Q: The target is a DUF2007 domain-containing protein from the Parcubacteria group: MSENNKDLVFLKNFATYNEAELEQDLLEKYCIKSVIQKGDIASIVDFVGHIGEANLLVTQKDYQKAKEILEIK
The starting binder is a nanobody, numbered sequentially along its chain: QVQLVESGGGLVQAGGSLRLSCAASGFTSPIIRTRWYRQAPGKEREWVAAINLDSGRLYYADSVKGRFTISRDNAKNTVYLQMNSLKPEDTAVYYCNVIAPTESGGLERYWGQGTQVTVSA

The two are predicted to dock like this:
Amino acid sequence: MSENNKDLVFLKNFATYNEAELEQDLLEKYCIKSVIQKGDIASIVDFVGHIGEANLLVTQKDYQKAKEILEIK
Amino acid sequence: QVQLVESGGGLVQAGGSLRLSCAASGFTSPIIRTRWYRQAPGKEREWVAAINLDSGRLYYADSVKGRFTISRDNAKNTVYLQMNSLKPEDTAVYYCNVIAPTESGGLERYWGQGTQVTVSA
């Protein structure tokens, strides 16, 4: 059975969708599939601005490589 | 030896324009991405704009869309940030950041020293 339920894990939160798309493009160049989702907790509590947060997710299989590519601690 | 040289900063009145340059030299692999960041006094460094040099795709932070334009001159290996309709809030040190692949499959990242932009009311 390929791809058990898309075991997607959180990789990084970005202030804007545009920045998330920029990083998604880099991951795609290295053949890492990723998904951008709207940030749920920040959109609930952040009333001050128009800052929609975007979460970038990858499969668990690709998590460590994705962290290296994006220089995430 | 790899070098990044930012230039074009300065003092300008609100509503004015500046063009920043990020000139790259000494790279042995093709640069795949150039990004602009800025840091105002007392604040965290924030992303401003980027160009993916292999696809030509452009990305902008919401705060600068419609006012800033990123471009590249392939002959000079230089990326520009054209900043129009400048506001006092745009006052910051602007940095370029460059990403290039290595032979080992990793990535090299380089930062310039920054160029000061000051926008007076």
How does it sit on the target?

A: It has no reliably modelled position. All structures and binding effects here are computed, and however plausible, none is measured. Each variant is built on the template, the best design so far.

Q: What do R33V in CDR1 and L107F in CDR3 do?

A: Neither Arg33 nor Leu107 has assignable contacts. Predicted affinity falls, and with the placement still uncertain, no contact explains why.

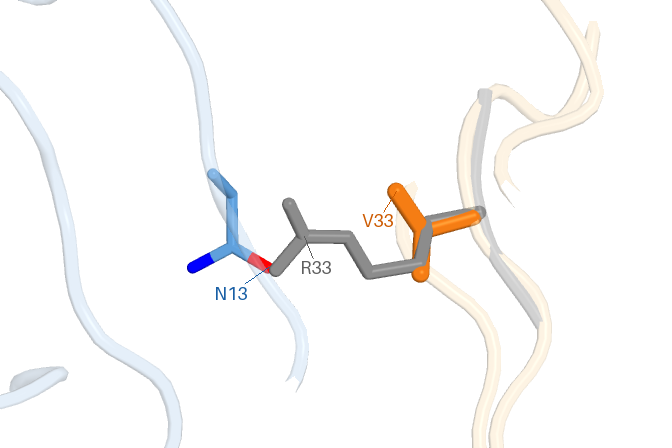
R33V near target Asn13, overlaid with the old side chain gray, the new orange and the target blue. In every panel, a dashed line is a polar contact in that particular model; the text counts only contacts that most of the models share.

Q: And I32W, R35Y, L107E and R109I?

A: These CDR1 and CDR3 positions also lack known partners. The variant is predicted to destabilize the complex, and its pose remains unresolved.

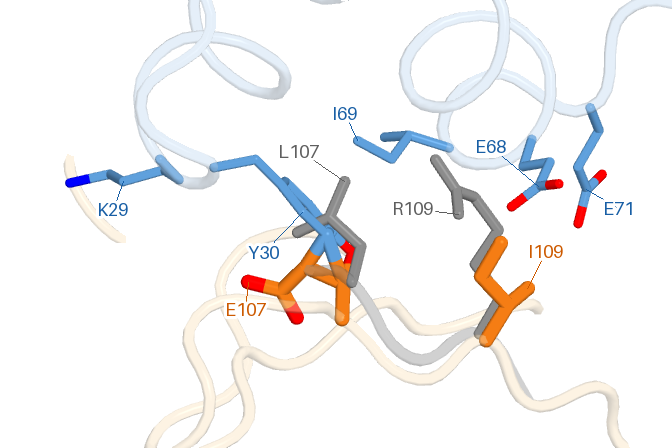
R109I and L107E overlaid near target Tyr30, Ile69 and Glu71.

Q: What about R33N with N52D in CDR2?

A: Arg33 and Asn52 have no defined contacts. Predicted affinity rises sharply, and this becomes the template. A clear pose emerges, with Asp52 forming a salt bridge to target Lys29 and Asn33 grazing target Leu22. Removing a positive charge and adding a negative one probably suits that lysine, though neither substitution is tested alone.

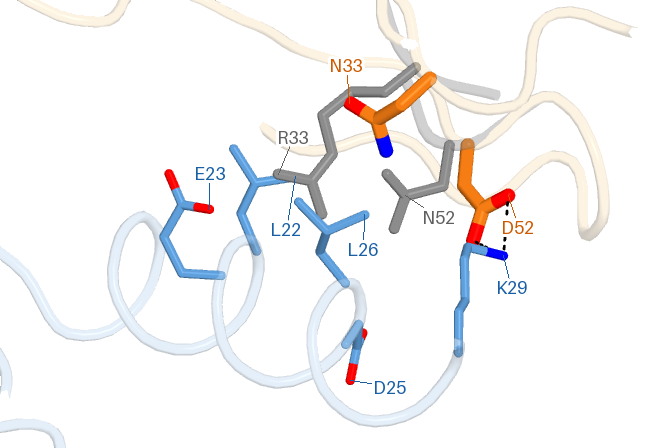
R33N and N52D near target Leu22 and Lys29.

Q: How do I32R, Y59V, G106S and L107F fare?

A: Ile32 brushes target Leu26, Lys29 and Tyr30, while CDR2's Tyr59 lies against target Leu22 and hydrogen-bonds to Asp25. Gly106 makes a backbone hydrogen bond to target Tyr30, and Leu107 covers target Leu26, Tyr30 and Ile69. Predicted affinity falls steeply. The pose becomes uncertain, perhaps because two loops are disturbed together.

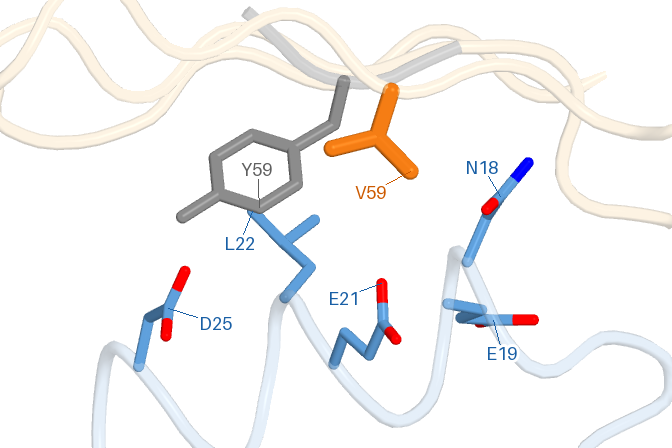
Y59V near target Leu22 and Asp25.

Q: And R35I, D52E, G106Y and L107E?

A: Arg35 rests on target Leu22 and pairs with Glu23, Asp52 pairs with target Lys29, and Gly106 and Leu107 meet target Tyr30. The set is predicted to destabilize the complex greatly, leaving no dependable pose. Losing a salt bridge and putting charge on a hydrophobic patch may both contribute.

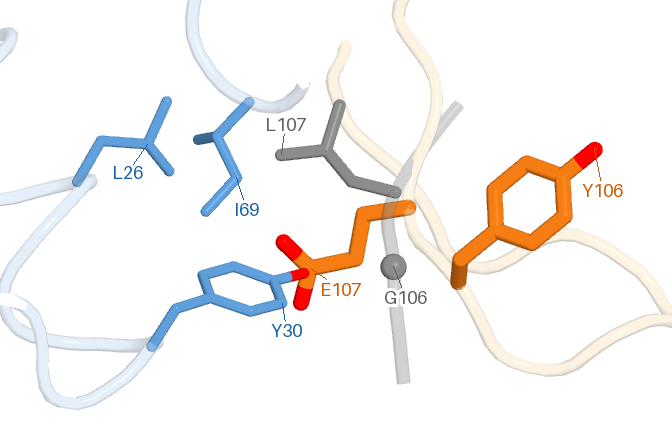
L107E and G106Y overlaid near target Leu26, Tyr30 and Ile69.

Q: What about just G106P and L107F?

A: Gly106 hydrogen-bonds to target Tyr30, and Leu107 spans the patch around it. Predicted affinity falls. Both new residues pack against Tyr30 alone, so the cost probably lies in the lost hydrogen bond and lost packing on target Leu26 and Ile69.

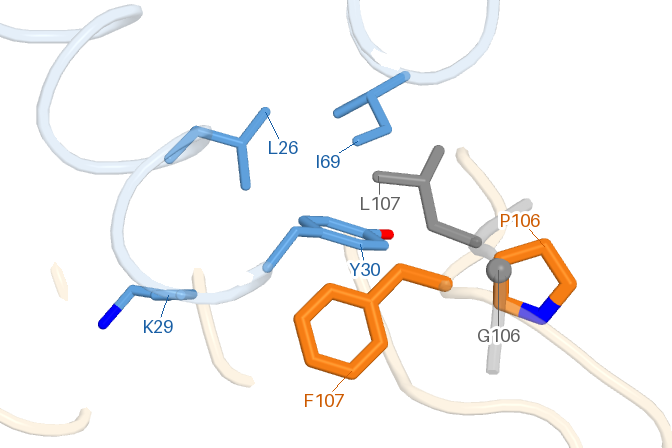
L107F and G106P near target Leu26, Tyr30 and Ile69.

Q: And G105F with R109K?

A: Gly105 skims target Tyr30. Arg109 packs and forms a salt bridge with target Glu71, and hydrogen-bonds to the backbone of target Ile69. There is a large fall in predicted affinity, with no settled placement. Lysine keeps the charge, suggesting that arginine's shape or glycine's smallness matters here.

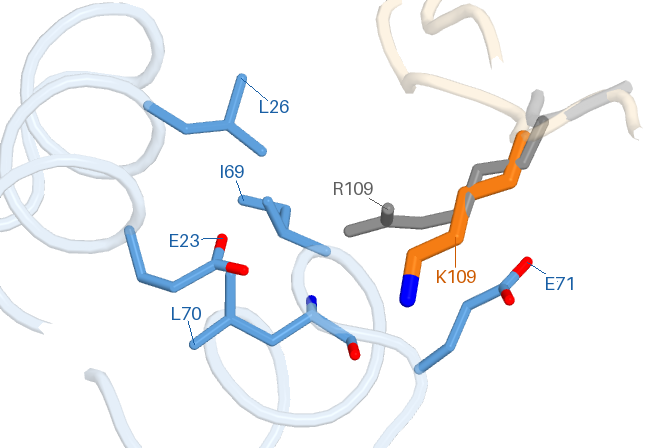
R109K overlaid near target Ile69 and Glu71.

Q: What happens with R35G, D54N, R57L and Y59F?

A: Arg35 forms a salt bridge with target Glu23, Asp54 with target Lys29, and Arg57 with target Glu21 and Asp25. Tyr59 hydrogen-bonds to that same aspartate. The variant is predicted to destabilize the complex severely. No clear pose survives, plausibly because those charges and the hydroxyl all disappear.

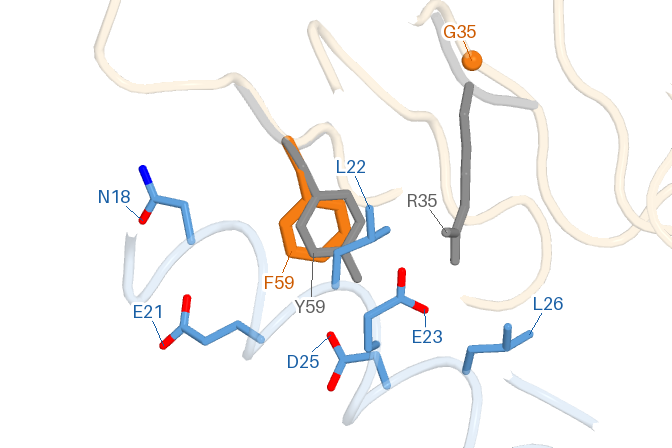
Y59F and R35G overlaid near target Leu22, Glu23 and Asp25.

Q: And S29F, S55T, L107P and R109Q?

A: Neither serine has a lasting contact, Leu107 covers the hydrophobic patch, and Arg109 holds target Ile69 and Glu71. These substitutions are predicted to stabilize the complex, and all carry forward. Pro107 sits against target Tyr30 and Ile69, and Gln109 meets target Glu71 through packing and a backbone hydrogen bond. Thr55 grazes target Lys29, while Phe29 has no steady partner.

Elsewhere, Ile32 gains packing with target Leu26 and Tyr59 with target Asn18. A better overall fit may outweigh losing Arg109's salt bridge and Gly106's hydrogen bond.

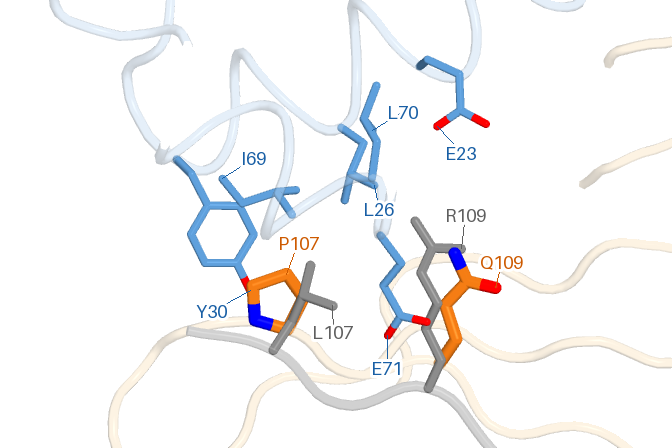
R109Q and L107P near target Tyr30, Ile69 and Glu71.

Q: What do E103R and Q109N do?

A: Glu103 in CDR3 has no steady partner, and Gln109 holds target Glu71. Predicted affinity is essentially unchanged, so the template stays. Arg103 finds no partner either, and Asn109 still packs and hydrogen-bonds with Glu71, which may explain the tie, although Tyr59 loses its packing on target Asn18.

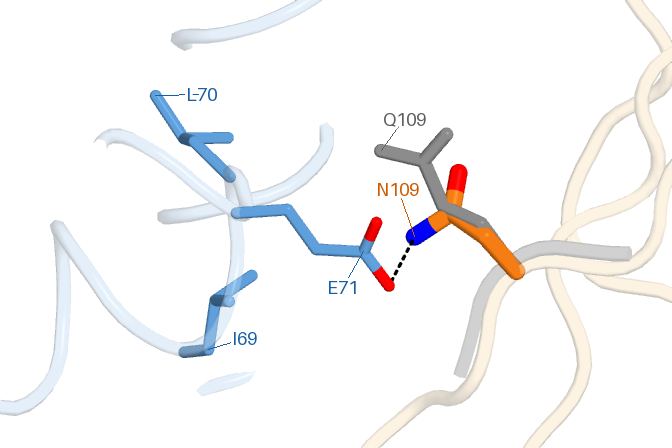
Q109N near target Ile69, Leu70 and Glu71.

Q: And I32M with Q109V?

A: Ile32 nestles against target Leu26, Lys29 and Tyr30, and Gln109 against target Glu71. Predicted affinity falls. Met32 misses Leu26 and Val109 leaves Glu71. Binder residues 99, 107 and 109 now reach target Ile72, apparently without compensating.

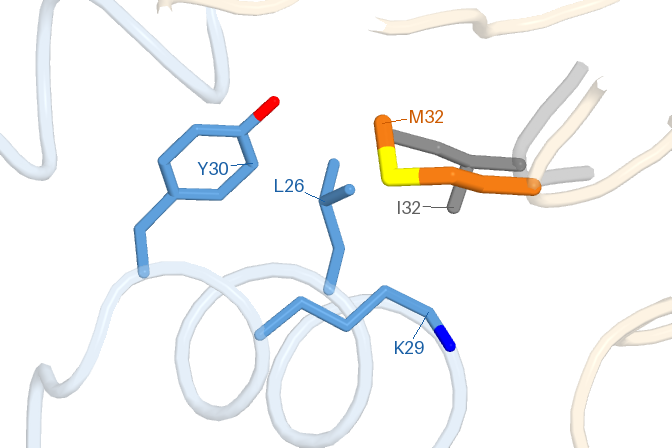
I32M near target Leu26, Lys29 and Tyr30.

Q: How about L58T, I99V and P101A?

A: Leu58 in CDR2 brushes target Asn18. In CDR3, Ile99 packs against target Leu26 and Pro101 grazes target Tyr30. Predicted affinity rises, making this the template. The new residues keep those contacts, and Asn33 now packs against target Leu22. Smaller side chains may let the loops settle, but the contacts explain little.

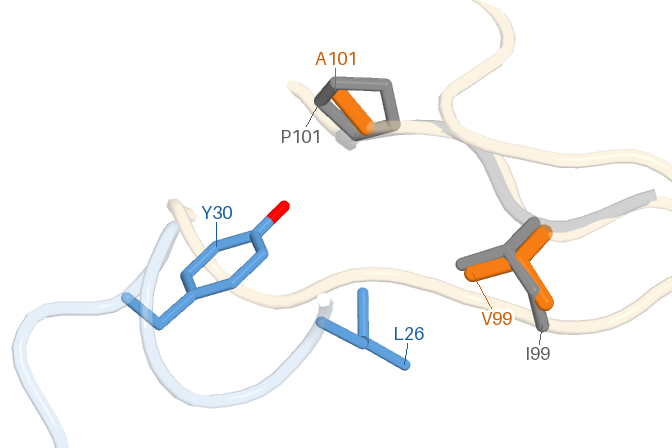
I99V and P101A near target Leu26 and Tyr30.

Q: And R35K with G105S?

A: Arg35 engages target Leu22 and Glu23, while Gly105 lightly touches target Tyr30. The pair is predicted to destabilize the complex greatly, and the pose becomes unreliable. Lysine may lack arginine's reach, or the loop may need glycine's flexibility.

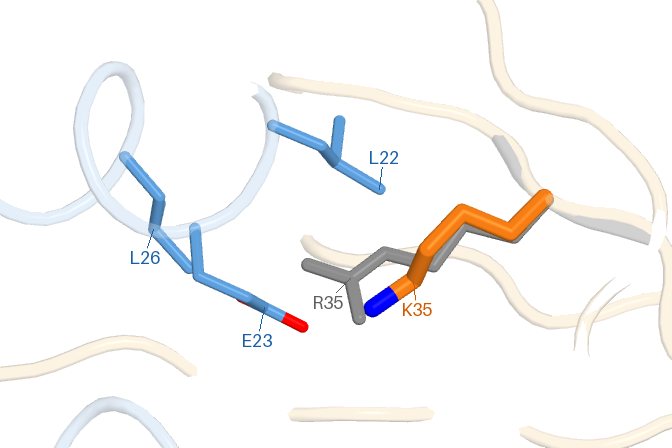
R35K overlaid near target Leu22 and Glu23.

Q: What about R57N, Y59V and E108I?

A: Arg57 pairs with target Glu21 and Asp25, Tyr59 contacts both plus target Asn18 and Leu22, and Glu108 skims target Glu71. Predicted affinity falls. Asn57 and Ile108 have no lasting contacts, and Val59 keeps only Asn18. Binder Asp52 and Asp54 also lose their salt bridges and Asn33 its packing, suggesting that CDR2's contacts support their neighbours.

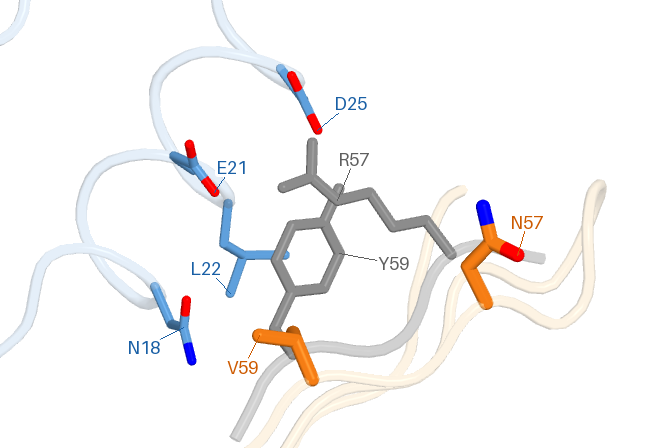
Y59V and R57N near target Asn18, Glu21 and Asp25.

Q: And T55R, Y59I and P107I?

A: Thr55 brushes target Lys29, Tyr59 lies along the target helix from Asn18 to Asp25, and Pro107 rests on target Tyr30 and Ile69. Predicted affinity falls sharply, with no trustworthy pose. Losing tyrosine's ring and hydroxyl, or bringing arginine near lysine, could be responsible.

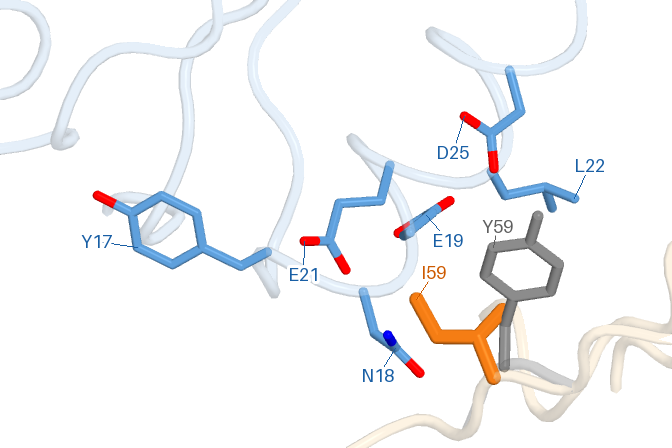
Y59I overlaid near target Asn18, Leu22 and Asp25.

Q: What do G106S and P107Q do?

A: Gly106 now only grazes target Tyr30, where Pro107 packs. Together they are predicted to destabilize the complex strongly. The placement is unclear, and perhaps glycine and proline support a loop shape that these polar residues cannot.

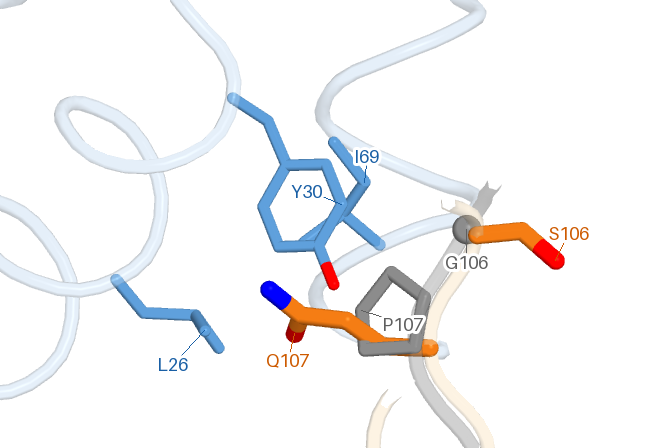
P107Q and G106S overlaid near target Tyr30 and Ile69.

Q: And R35V, A50W, G105Y and P107Y?

A: Arg35 and CDR2's Ala50 share target Leu22, with the arginine also bridging to target Glu23. Gly105 and Pro107 border target Tyr30. Predicted affinity falls a long way, and no pose is convincing. The added aromatic rings may crowd the interface while a salt bridge is removed.

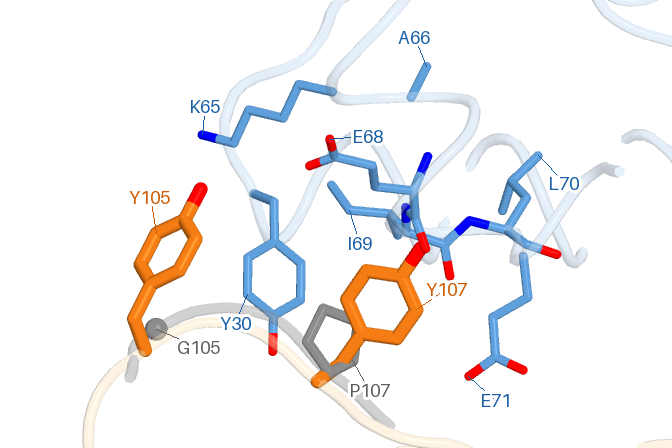
P107Y and G105Y overlaid near target Tyr30 and Ile69.

Q: How about R57L with P107T?

A: Arg57 bridges target Glu21 and Asp25, and Pro107 meets target Tyr30 and Ile69. This is predicted to destabilize the complex heavily, leaving the pose in doubt. Leucine's inability to pair with acids is one likely contributor.

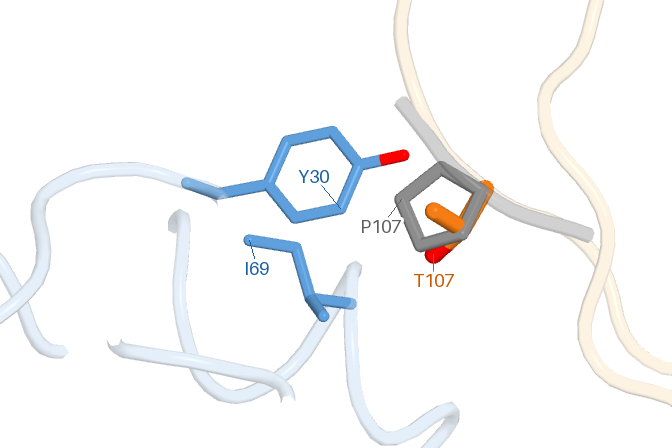
P107T overlaid near target Tyr30 and Ile69.

Q: And D54E, Y59H, V99K and A101L?

A: Asp54 pairs with target Lys29, Tyr59 lines the target helix, Val99 sits on target Leu26, and Ala101 brushes target Tyr30. Predicted affinity falls steeply. Without a reliable pose the cause is uncertain, though lysine probably suits the hydrophobic Leu26 poorly.

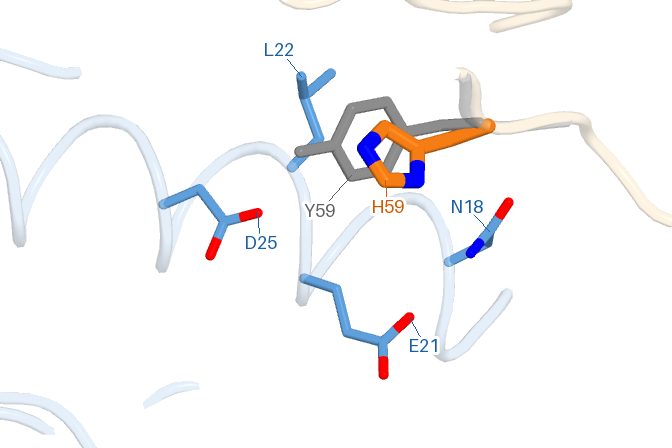
Y59H overlaid near target Asn18, Glu21, Leu22 and Asp25.

Q: Which design comes out best overall?

A: The one carrying S29F, R33N, N52D, S55T, L58T, I99V, P101A, L107P and R109Q: QVQLVESGGGLVQAGGSLRLSCAASGFTFPIINTRWYRQAPGKEREWVAAIDLDTGRTYYADSVKGRFTISRDNAKNTVYLQMNSLKPEDTAVYYCNVVAATESGGPEQYWGQGTQVTVSA
Its predicted affinity is far above the start's, and its interface is confidently modelled.

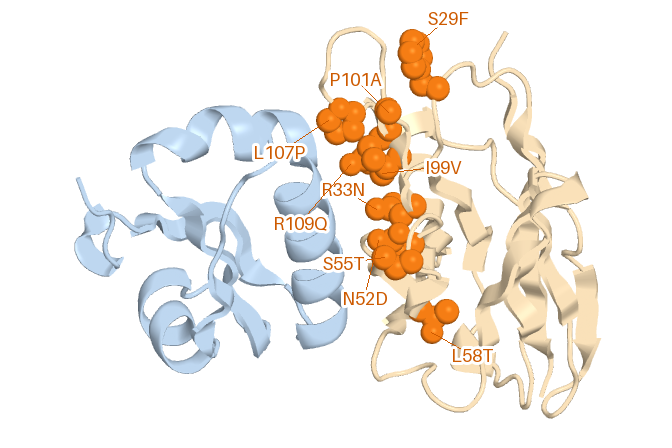
The whole complex, with the target pale blue, the binder pale orange and substituted side chains as orange spheres.

Q: What does this target want from a binder?

A: The predictions favor matched charges around a hydrophobic stripe on a target helix. Binder Arg35 pairs with target Glu23, Arg57 with target Glu21 and Asp25, and Asp52 and Asp54 with target Lys29. Binder Tyr59 supplies both a ring for packing and a hydrogen bond to Asp25.

Along the stripe they favor compact side chains: Asn33 and Ala50 on target Leu22, Ile32 and Val99 on target Leu26, and Pro107 on target Tyr30 and Ile69. At one edge, glutamine or asparagine at binder position 109 suits target Glu71. At the other, framework Trp47 packs against target Asn18, Glu19 and Leu22, and Tyr60 makes a backbone hydrogen bond to target Asn18.

They disfavor replacing binder Arg35, Arg57 or Tyr59, enlarging Gly105 or Gly106, and putting charges or large rings against the hydrophobic patch around target Leu26 and Tyr30. Because the substitutions all come in combinations, each single-position preference remains an inference.